# Tuning a minibinder against a Bacteroidota helix-turn-helix regulator

A lone tryptophan stands out in this largely helical binding site, among aliphatic, polar and charged side chains. The target is a helix-turn-helix transcriptional regulator from Bacteroidota, or possibly one domain of it, and the binder has 75 residues in four helices. Nothing here is measured: all structures and binding effects are computed predictions.

Target sequence: MKNITDKDILKQYISKELSDWKVQADYYELNKDWLDKSAMIAIKILSTLRSLSLTQKELAESIGVTPQYINKVVKGQENLSLETICKIERALGVTLIAVPAFETTQLNTQQNRLSV

Starting binder: SENLDDLLEIGVIQLKYFAGDVPEKIAVKVFEKYAKRVESYEEAVELLKKLEKALENSKNERIKSFIRFLIKVFQ

Each step makes substitutions in the template, the best binder so far, and is compared with it.

## Glutamine 14 to aspartate, phenylalanine 74 to tryptophan

Binder Gln14, in helix 1, hydrogen-bonds to target Tyr28 and rests on Ala39. In helix 4, the backbone of binder Phe74 bonds to target Arg50. Following these substitutions, predicted binding is greatly reduced, and no reliable pose emerges. Aspartate may be too short and too acidic near target Asp36, but the tryptophan could also be responsible.

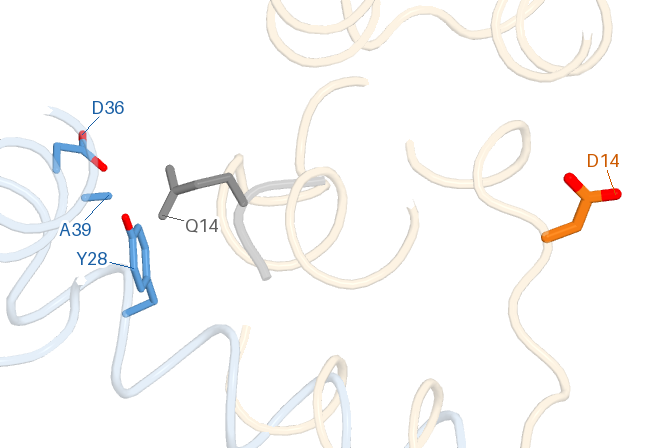
Glutamine 14 to aspartate, laid onto the template's pose near target Tyr28, Asp36 and Ala39, with the old side chain gray, the new one orange and the target blue. In every panel, a dashed line is a polar contact in that particular model; the text follows the consensus of the predictions, so the two can differ.

## Tyrosine 17 to threonine, tyrosine 41 to phenylalanine

Binder Tyr17, in helix 1, lies against target Tyr28 and hydrogen-bonds to Glu29, while binder Tyr41, in helix 3, leans on target Arg50. Against the target, this variant is predicted to perform worse than the template. Both packing contacts survive, but the bond to Glu29 goes, as does one from binder Glu2 to target Gln56. Threonine's short reach may contribute.

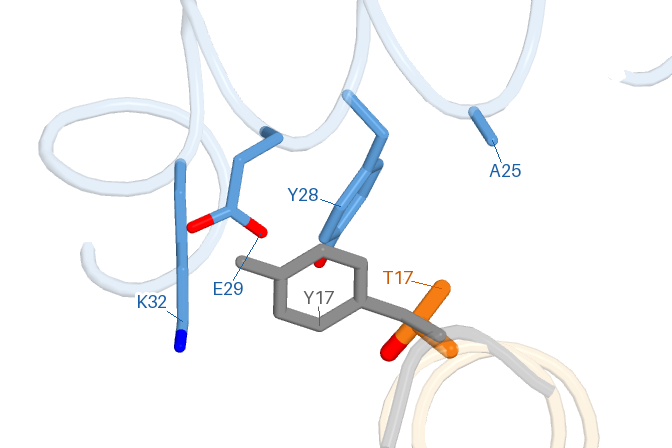
Tyrosine 17 to threonine, with target Tyr28, Glu29 and Lys32.

## Leucine 7 to isoleucine, phenylalanine 69 to leucine, phenylalanine 74 to tryptophan

Binder Leu7, in helix 1, covers target Ile43 and Leu46. From helix 4, binder Phe69 covers target Met40 and Ile43, and the Phe74 backbone meets target Arg50. The computed outcome is a binder likely looser than the template. Its placement is uncertain. All three replacements are hydrophobic, which suggests that shape matters too.

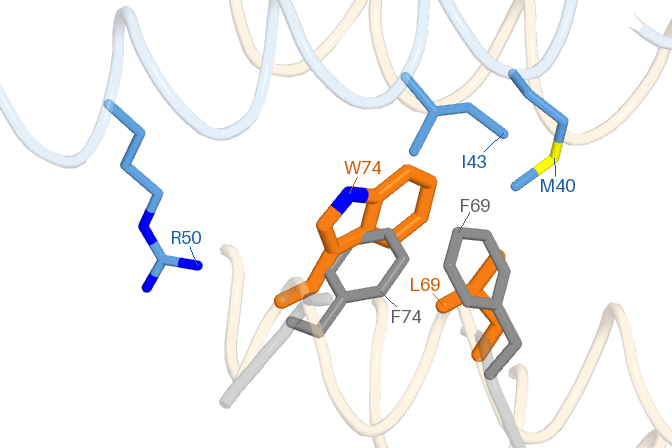
Phenylalanine 69 to leucine and phenylalanine 74 to tryptophan, with target Met40, Ile43 and Arg50.

## Asparagine 3 to phenylalanine, phenylalanine 66 to isoleucine, phenylalanine 69 to methionine

Early in helix 1, binder Asn3 touches target Leu46 and hydrogen-bonds to Gln56. In helix 4, binder Phe66 grazes target Ile43, and Phe69 sits on Met40 and Ile43. With these changes, modelled binding drops sharply, leaving no dependable pose. Losing either the amide or the two rings could explain it.

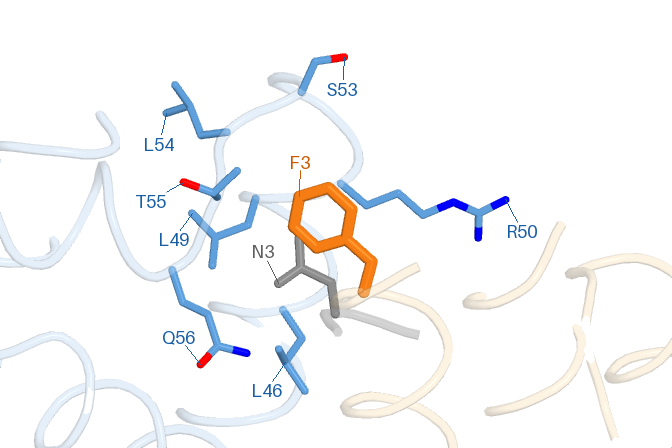
Asparagine 3 to phenylalanine, with target Leu46, Leu49 and Gln56.

## Glutamine 14 to leucine

Binder Gln14 offers its amide to target Tyr28 and lies over Ala39. The leucine variant is expected to perform far worse than the template. The model cannot place it with confidence. Leucine is similar in size but its side chain cannot hydrogen-bond, so this position seems to need a polar tip.

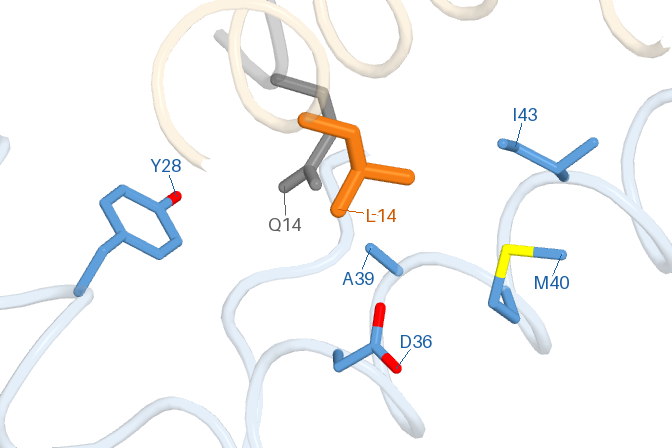
Glutamine 14 to leucine, with target Tyr28, Asp36 and Ala39.

## Tyrosine 41 to glutamate

The ring of binder Tyr41 rests against target Arg50. The prediction for glutamate is a much looser binder. No convincing complex forms, although an acid might seem a natural partner for arginine. The ring probably supplies packing, against the target or within the binder, that charge cannot replace.

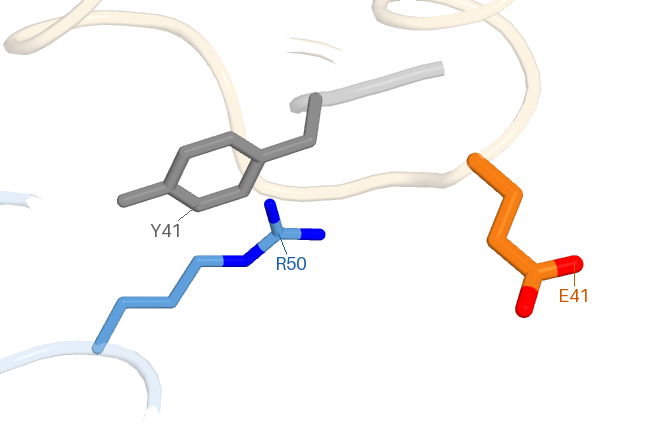
Tyrosine 41 to glutamate, laid onto the template's pose beside target Arg50.

## Leucine 7 to alanine, phenylalanine 74 to leucine

Binder Leu7 spans target Ile43 and Leu46, and binder Phe74 bonds through its backbone to target Arg50. After both substitutions, computed binding is greatly reduced, with no settled pose. Alanine would leave the hydrophobic patch partly uncovered, though its effect cannot be separated from that of Leu74.

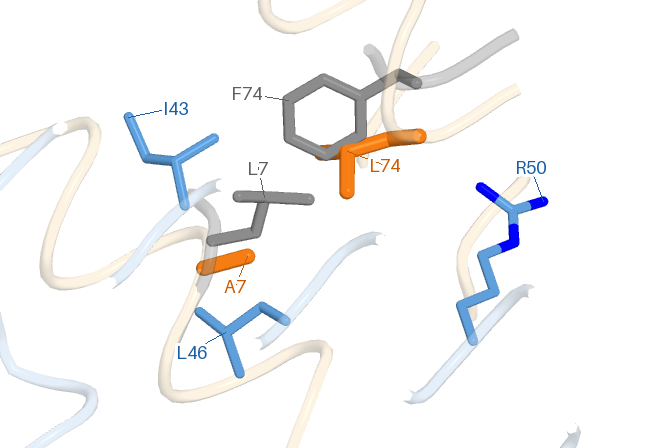
Leucine 7 to alanine and phenylalanine 74 to leucine, with target Ile43, Leu46 and Arg50.

## Aspartate 6 to valine

Binder Asp6, in helix 1, touches target Leu46 and Val74, hydrogen-bonds to Gln56 and forms a salt bridge with Lys75. In the model, the valine variant performs far worse than the template. It has no trustworthy pose. Valine offers nothing to either polar partner and is a poor helix former, and either could matter.

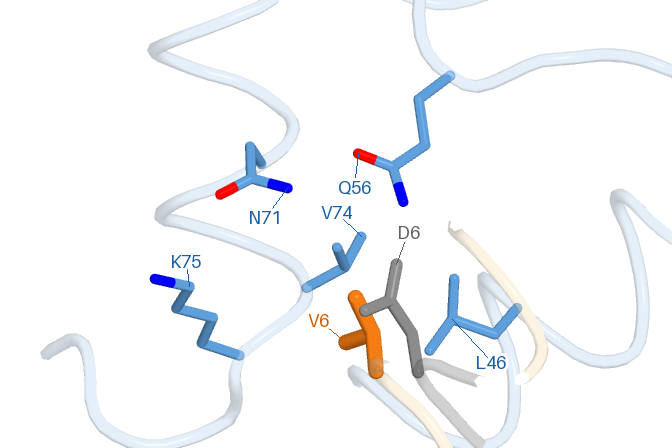
Aspartate 6 to valine, with target Leu46, Gln56, Val74 and Lys75.

## Aspartate 6 to phenylalanine, isoleucine 10 to arginine, tyrosine 17 to lysine

Along binder helix 1, Asp6 engages target Gln56 and Lys75, Ile10 nestles among target Ala39, Ala42, Ile43 and Lys75, and Tyr17 meets target Tyr28 and Glu29. The expected result is a far looser binder than the template. Its position is unresolved. A long cation in a mostly nonpolar pocket beside a lysine is one plausible cause among several.

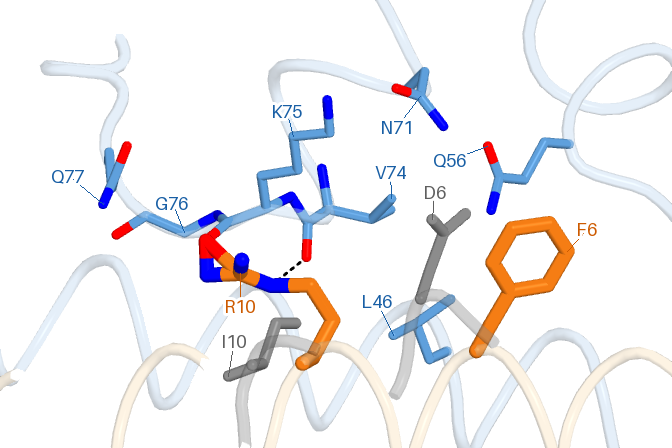
Isoleucine 10 to arginine and aspartate 6 to phenylalanine, with target Leu46, Gln56, Lys75 and Gln77.

## Glutamate 9 to alanine, phenylalanine 66 to glutamate, phenylalanine 69 to methionine

Binder Glu9, in helix 1, forms a salt bridge with target Lys75. Binder Phe66 brushes target Ile43, and Phe69 covers Met40 and Ile43. Following the substitutions, predicted binding falls steeply, and no firm pose remains. The variant gives up an ion pair and brings an acid toward a hydrophobic surface, and both may be costly.

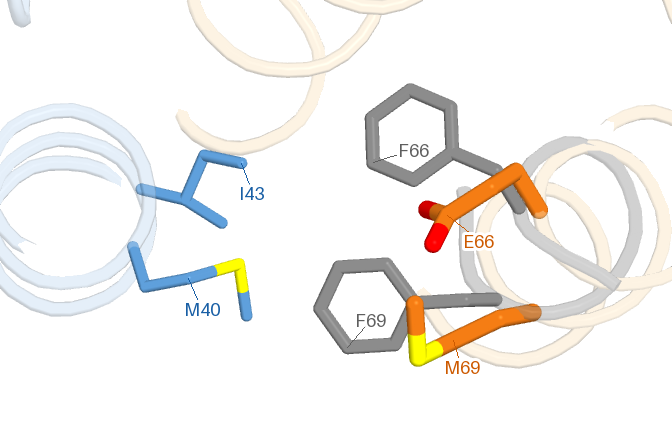
Phenylalanine 69 to methionine and phenylalanine 66 to glutamate, laid onto the template's pose near target Met40 and Ile43.

## Asparagine 3 to tryptophan, tyrosine 17 to isoleucine

Binder Asn3 contacts target Leu46 and Gln56, and binder Tyr17 contacts target Tyr28 and Glu29. This variant is predicted to fare far worse than the template. It docks without confidence. Both positions trade a hydrogen-bonding residue for a largely nonpolar one, which may suit these partly polar surroundings poorly.

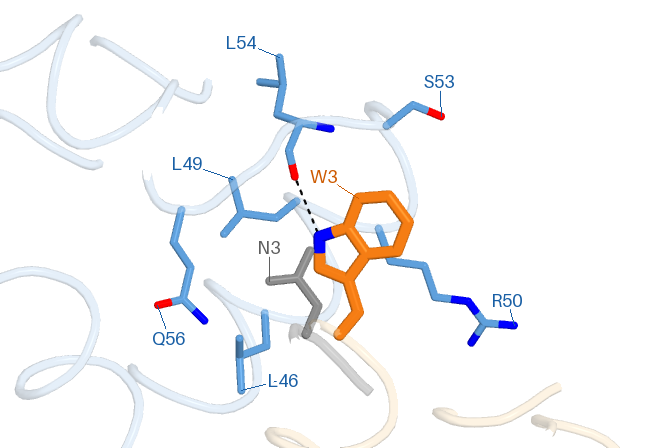
Asparagine 3 to tryptophan, with target Leu46, Leu49 and Gln56.

## Leucine 7 to methionine

Binder Leu7 sits against target Ile43 and Leu46. With methionine, the modelled binder is likely much looser than the template. No reliable pose is found. Together with the isoleucine and alanine variants, this isolated change suggests that the patch prefers leucine's particular branched shape.

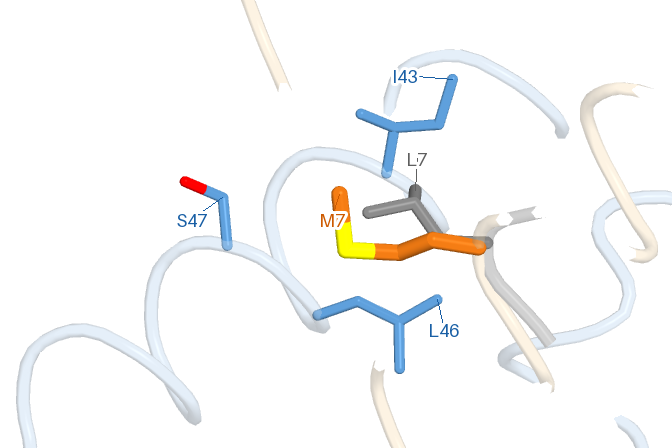
Leucine 7 to methionine, with target Ile43, Leu46 and Ser47.

## Tyrosine 41 to phenylalanine

Binder Tyr41 lies along target Arg50. Following this substitution alone, predicted binding is greatly enhanced, and the variant becomes the template.

The ring stays on Arg50, and the contact changes occur elsewhere. Binder Tyr17 gains target Leu35 and swaps its hydrogen bond from Glu29 to Gln77. Binder Phe18 reaches target Tyr28, while binder Gln14 loses its bond to that residue. Local contacts do not explain the gain. The result does implicate Thr17 in the earlier paired variant's decline.

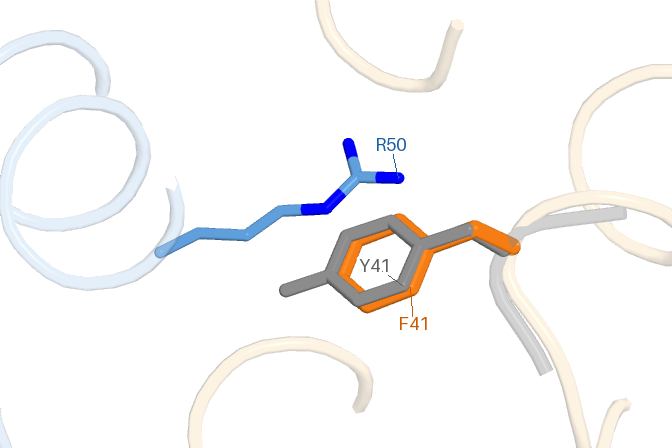
Tyrosine 41 to phenylalanine, with target Arg50.

## Isoleucine 10 to valine, lysine 25 to leucine

Binder Ile10 touches target Ala39, Ala42, Ile43 and Lys75, and binder Lys25, in helix 2, lies on target Trp21. The variant is predicted to perform better than the template, and both substitutions carry forward. Val10 keeps every partner except Ala42, and Leu25 stays on Trp21. Leucine may suit the indole face, or valine may ease a tight pocket, but neither is tested alone.

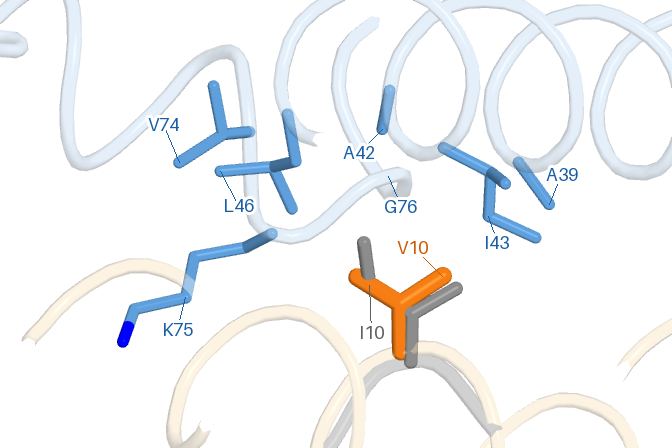
Isoleucine 10 to valine, with target Ala39, Ala42, Ile43 and Lys75.

## Aspartate 6 to serine, tyrosine 17 to asparagine, phenylalanine 41 to tyrosine

Binder Asp6 contacts target Leu46, Gln56, Val74 and Lys75. Binder Tyr17 now meets target Tyr28, Leu35 and Gln77, and binder Phe41 rests on target Arg50. The computed outcome is a binder likely tighter than the template, so all three carry forward, including the return to Tyr41.

Ser6 keeps Leu46 and the bond to Gln56 but gives up Val74 and the salt bridge, suggesting that polarity matters more here than charge. Asn17 stays on Tyr28 and hydrogen-bonds to target Gln24, while Tyr41 remains on Arg50. Binder Asn3 gains target Leu49 and a bond to the Leu54 backbone. No single substitution can take the credit.

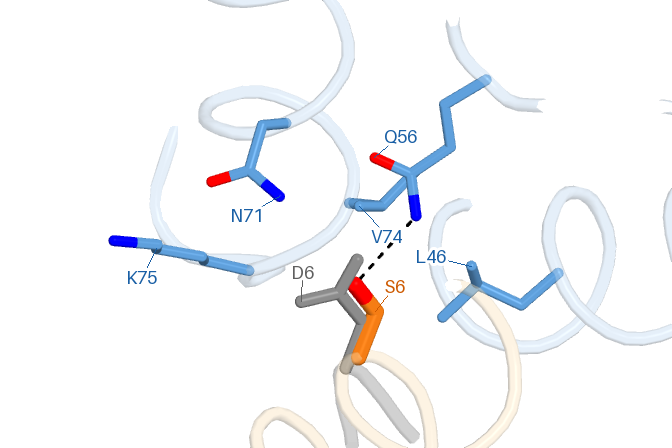
Aspartate 6 to serine, with target Leu46, Gln56, Val74 and Lys75.

## Asparagine 3 to aspartate, isoleucine 13 to histidine, tyrosine 41 to aspartate

Binder Asn3 touches target Leu49 and bonds to Gln56 and the Leu54 backbone. Binder Ile13, in helix 1, leans on target Gln77, and binder Tyr41 on target Arg50. After these substitutions, predicted binding is greatly reduced, and the pose becomes unreliable. Asp3 lacks the amide's hydrogen-bond donor and Asp41 again replaces the ring with an acid, though His13 may also contribute.

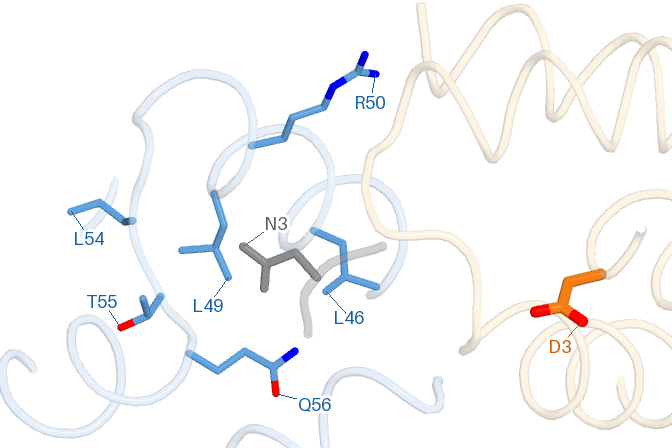
Asparagine 3 to aspartate, laid onto the template's pose near target Leu49, Leu54 and Gln56.

## Glutamate 2 to serine

Binder Glu2, at the start of helix 1, rests against target Gln56. The serine variant is predicted to perform on par with the template, which is retained. Ser2 only skims Gln56, so this peripheral contact probably adds little.

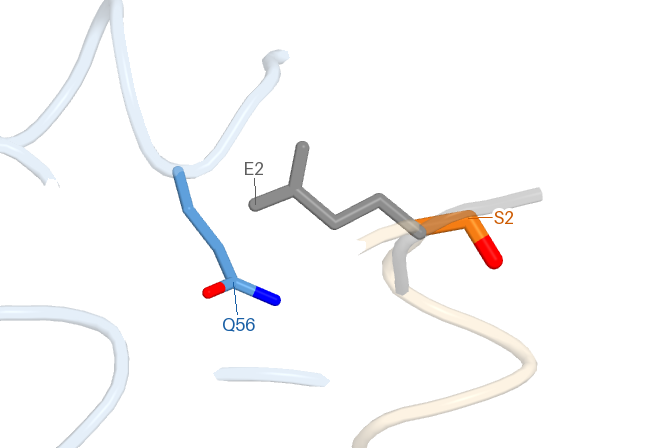
Glutamate 2 to serine, with target Gln56.

## What the target wants from a binder

The best design carries Ser6, Val10, Asn17 and Leu25. Its modelled interface is confident, and its predicted binding is far better than that of the starting design.

Final binder: SENLDSLLEVGVIQLKNFAGDVPELIAVKVFEKYAKRVESYEEAVELLKKLEKALENSKNERIKSFIRFLIKVFQ

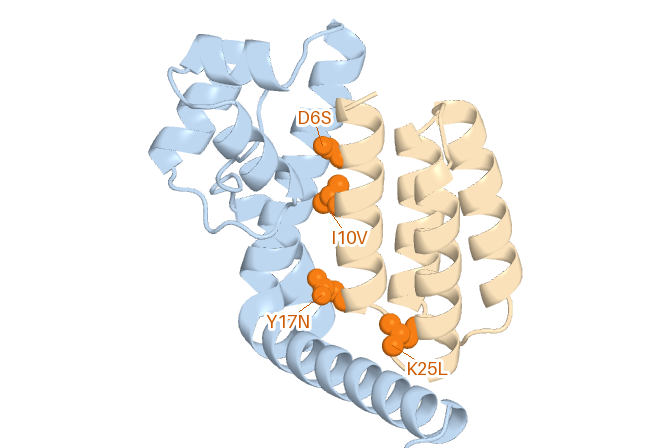
The final complex, with the target pale blue, the binder pale orange and side chains that differ from the start as orange spheres.

The predictions favor a closely fitted hydrophobic center around target Ile43, made of binder Leu7, a branched aliphatic residue at 10, and Phe66, Phe69 and Val73. Leu7 has the clearest support, since even methionine fares poorly, whereas the helix 4 phenylalanines change only in combinations. Leucine at 25 appears to suit target Trp21.

Around that center, they favor neutral hydrogen-bonding side chains on the binder: Asn3 and Ser6 at target Gln56, Gln14 at target Asp36, and Asn17 at target Gln24. Binder Glu9, Lys29 and Arg62 form salt bridges with target Lys75, Glu17 and Glu29, respectively. Binder position 41 needs an aromatic ring against target Arg50, and the choice between phenylalanine and tyrosine may depend on the rest of the sequence.

The predictions disfavor acids at binder position 41 and nonpolar residues at 6 or 14. Less certainly, they also disfavor bulky aromatics at 3, charge at 10 or 66, and replacement of Phe74.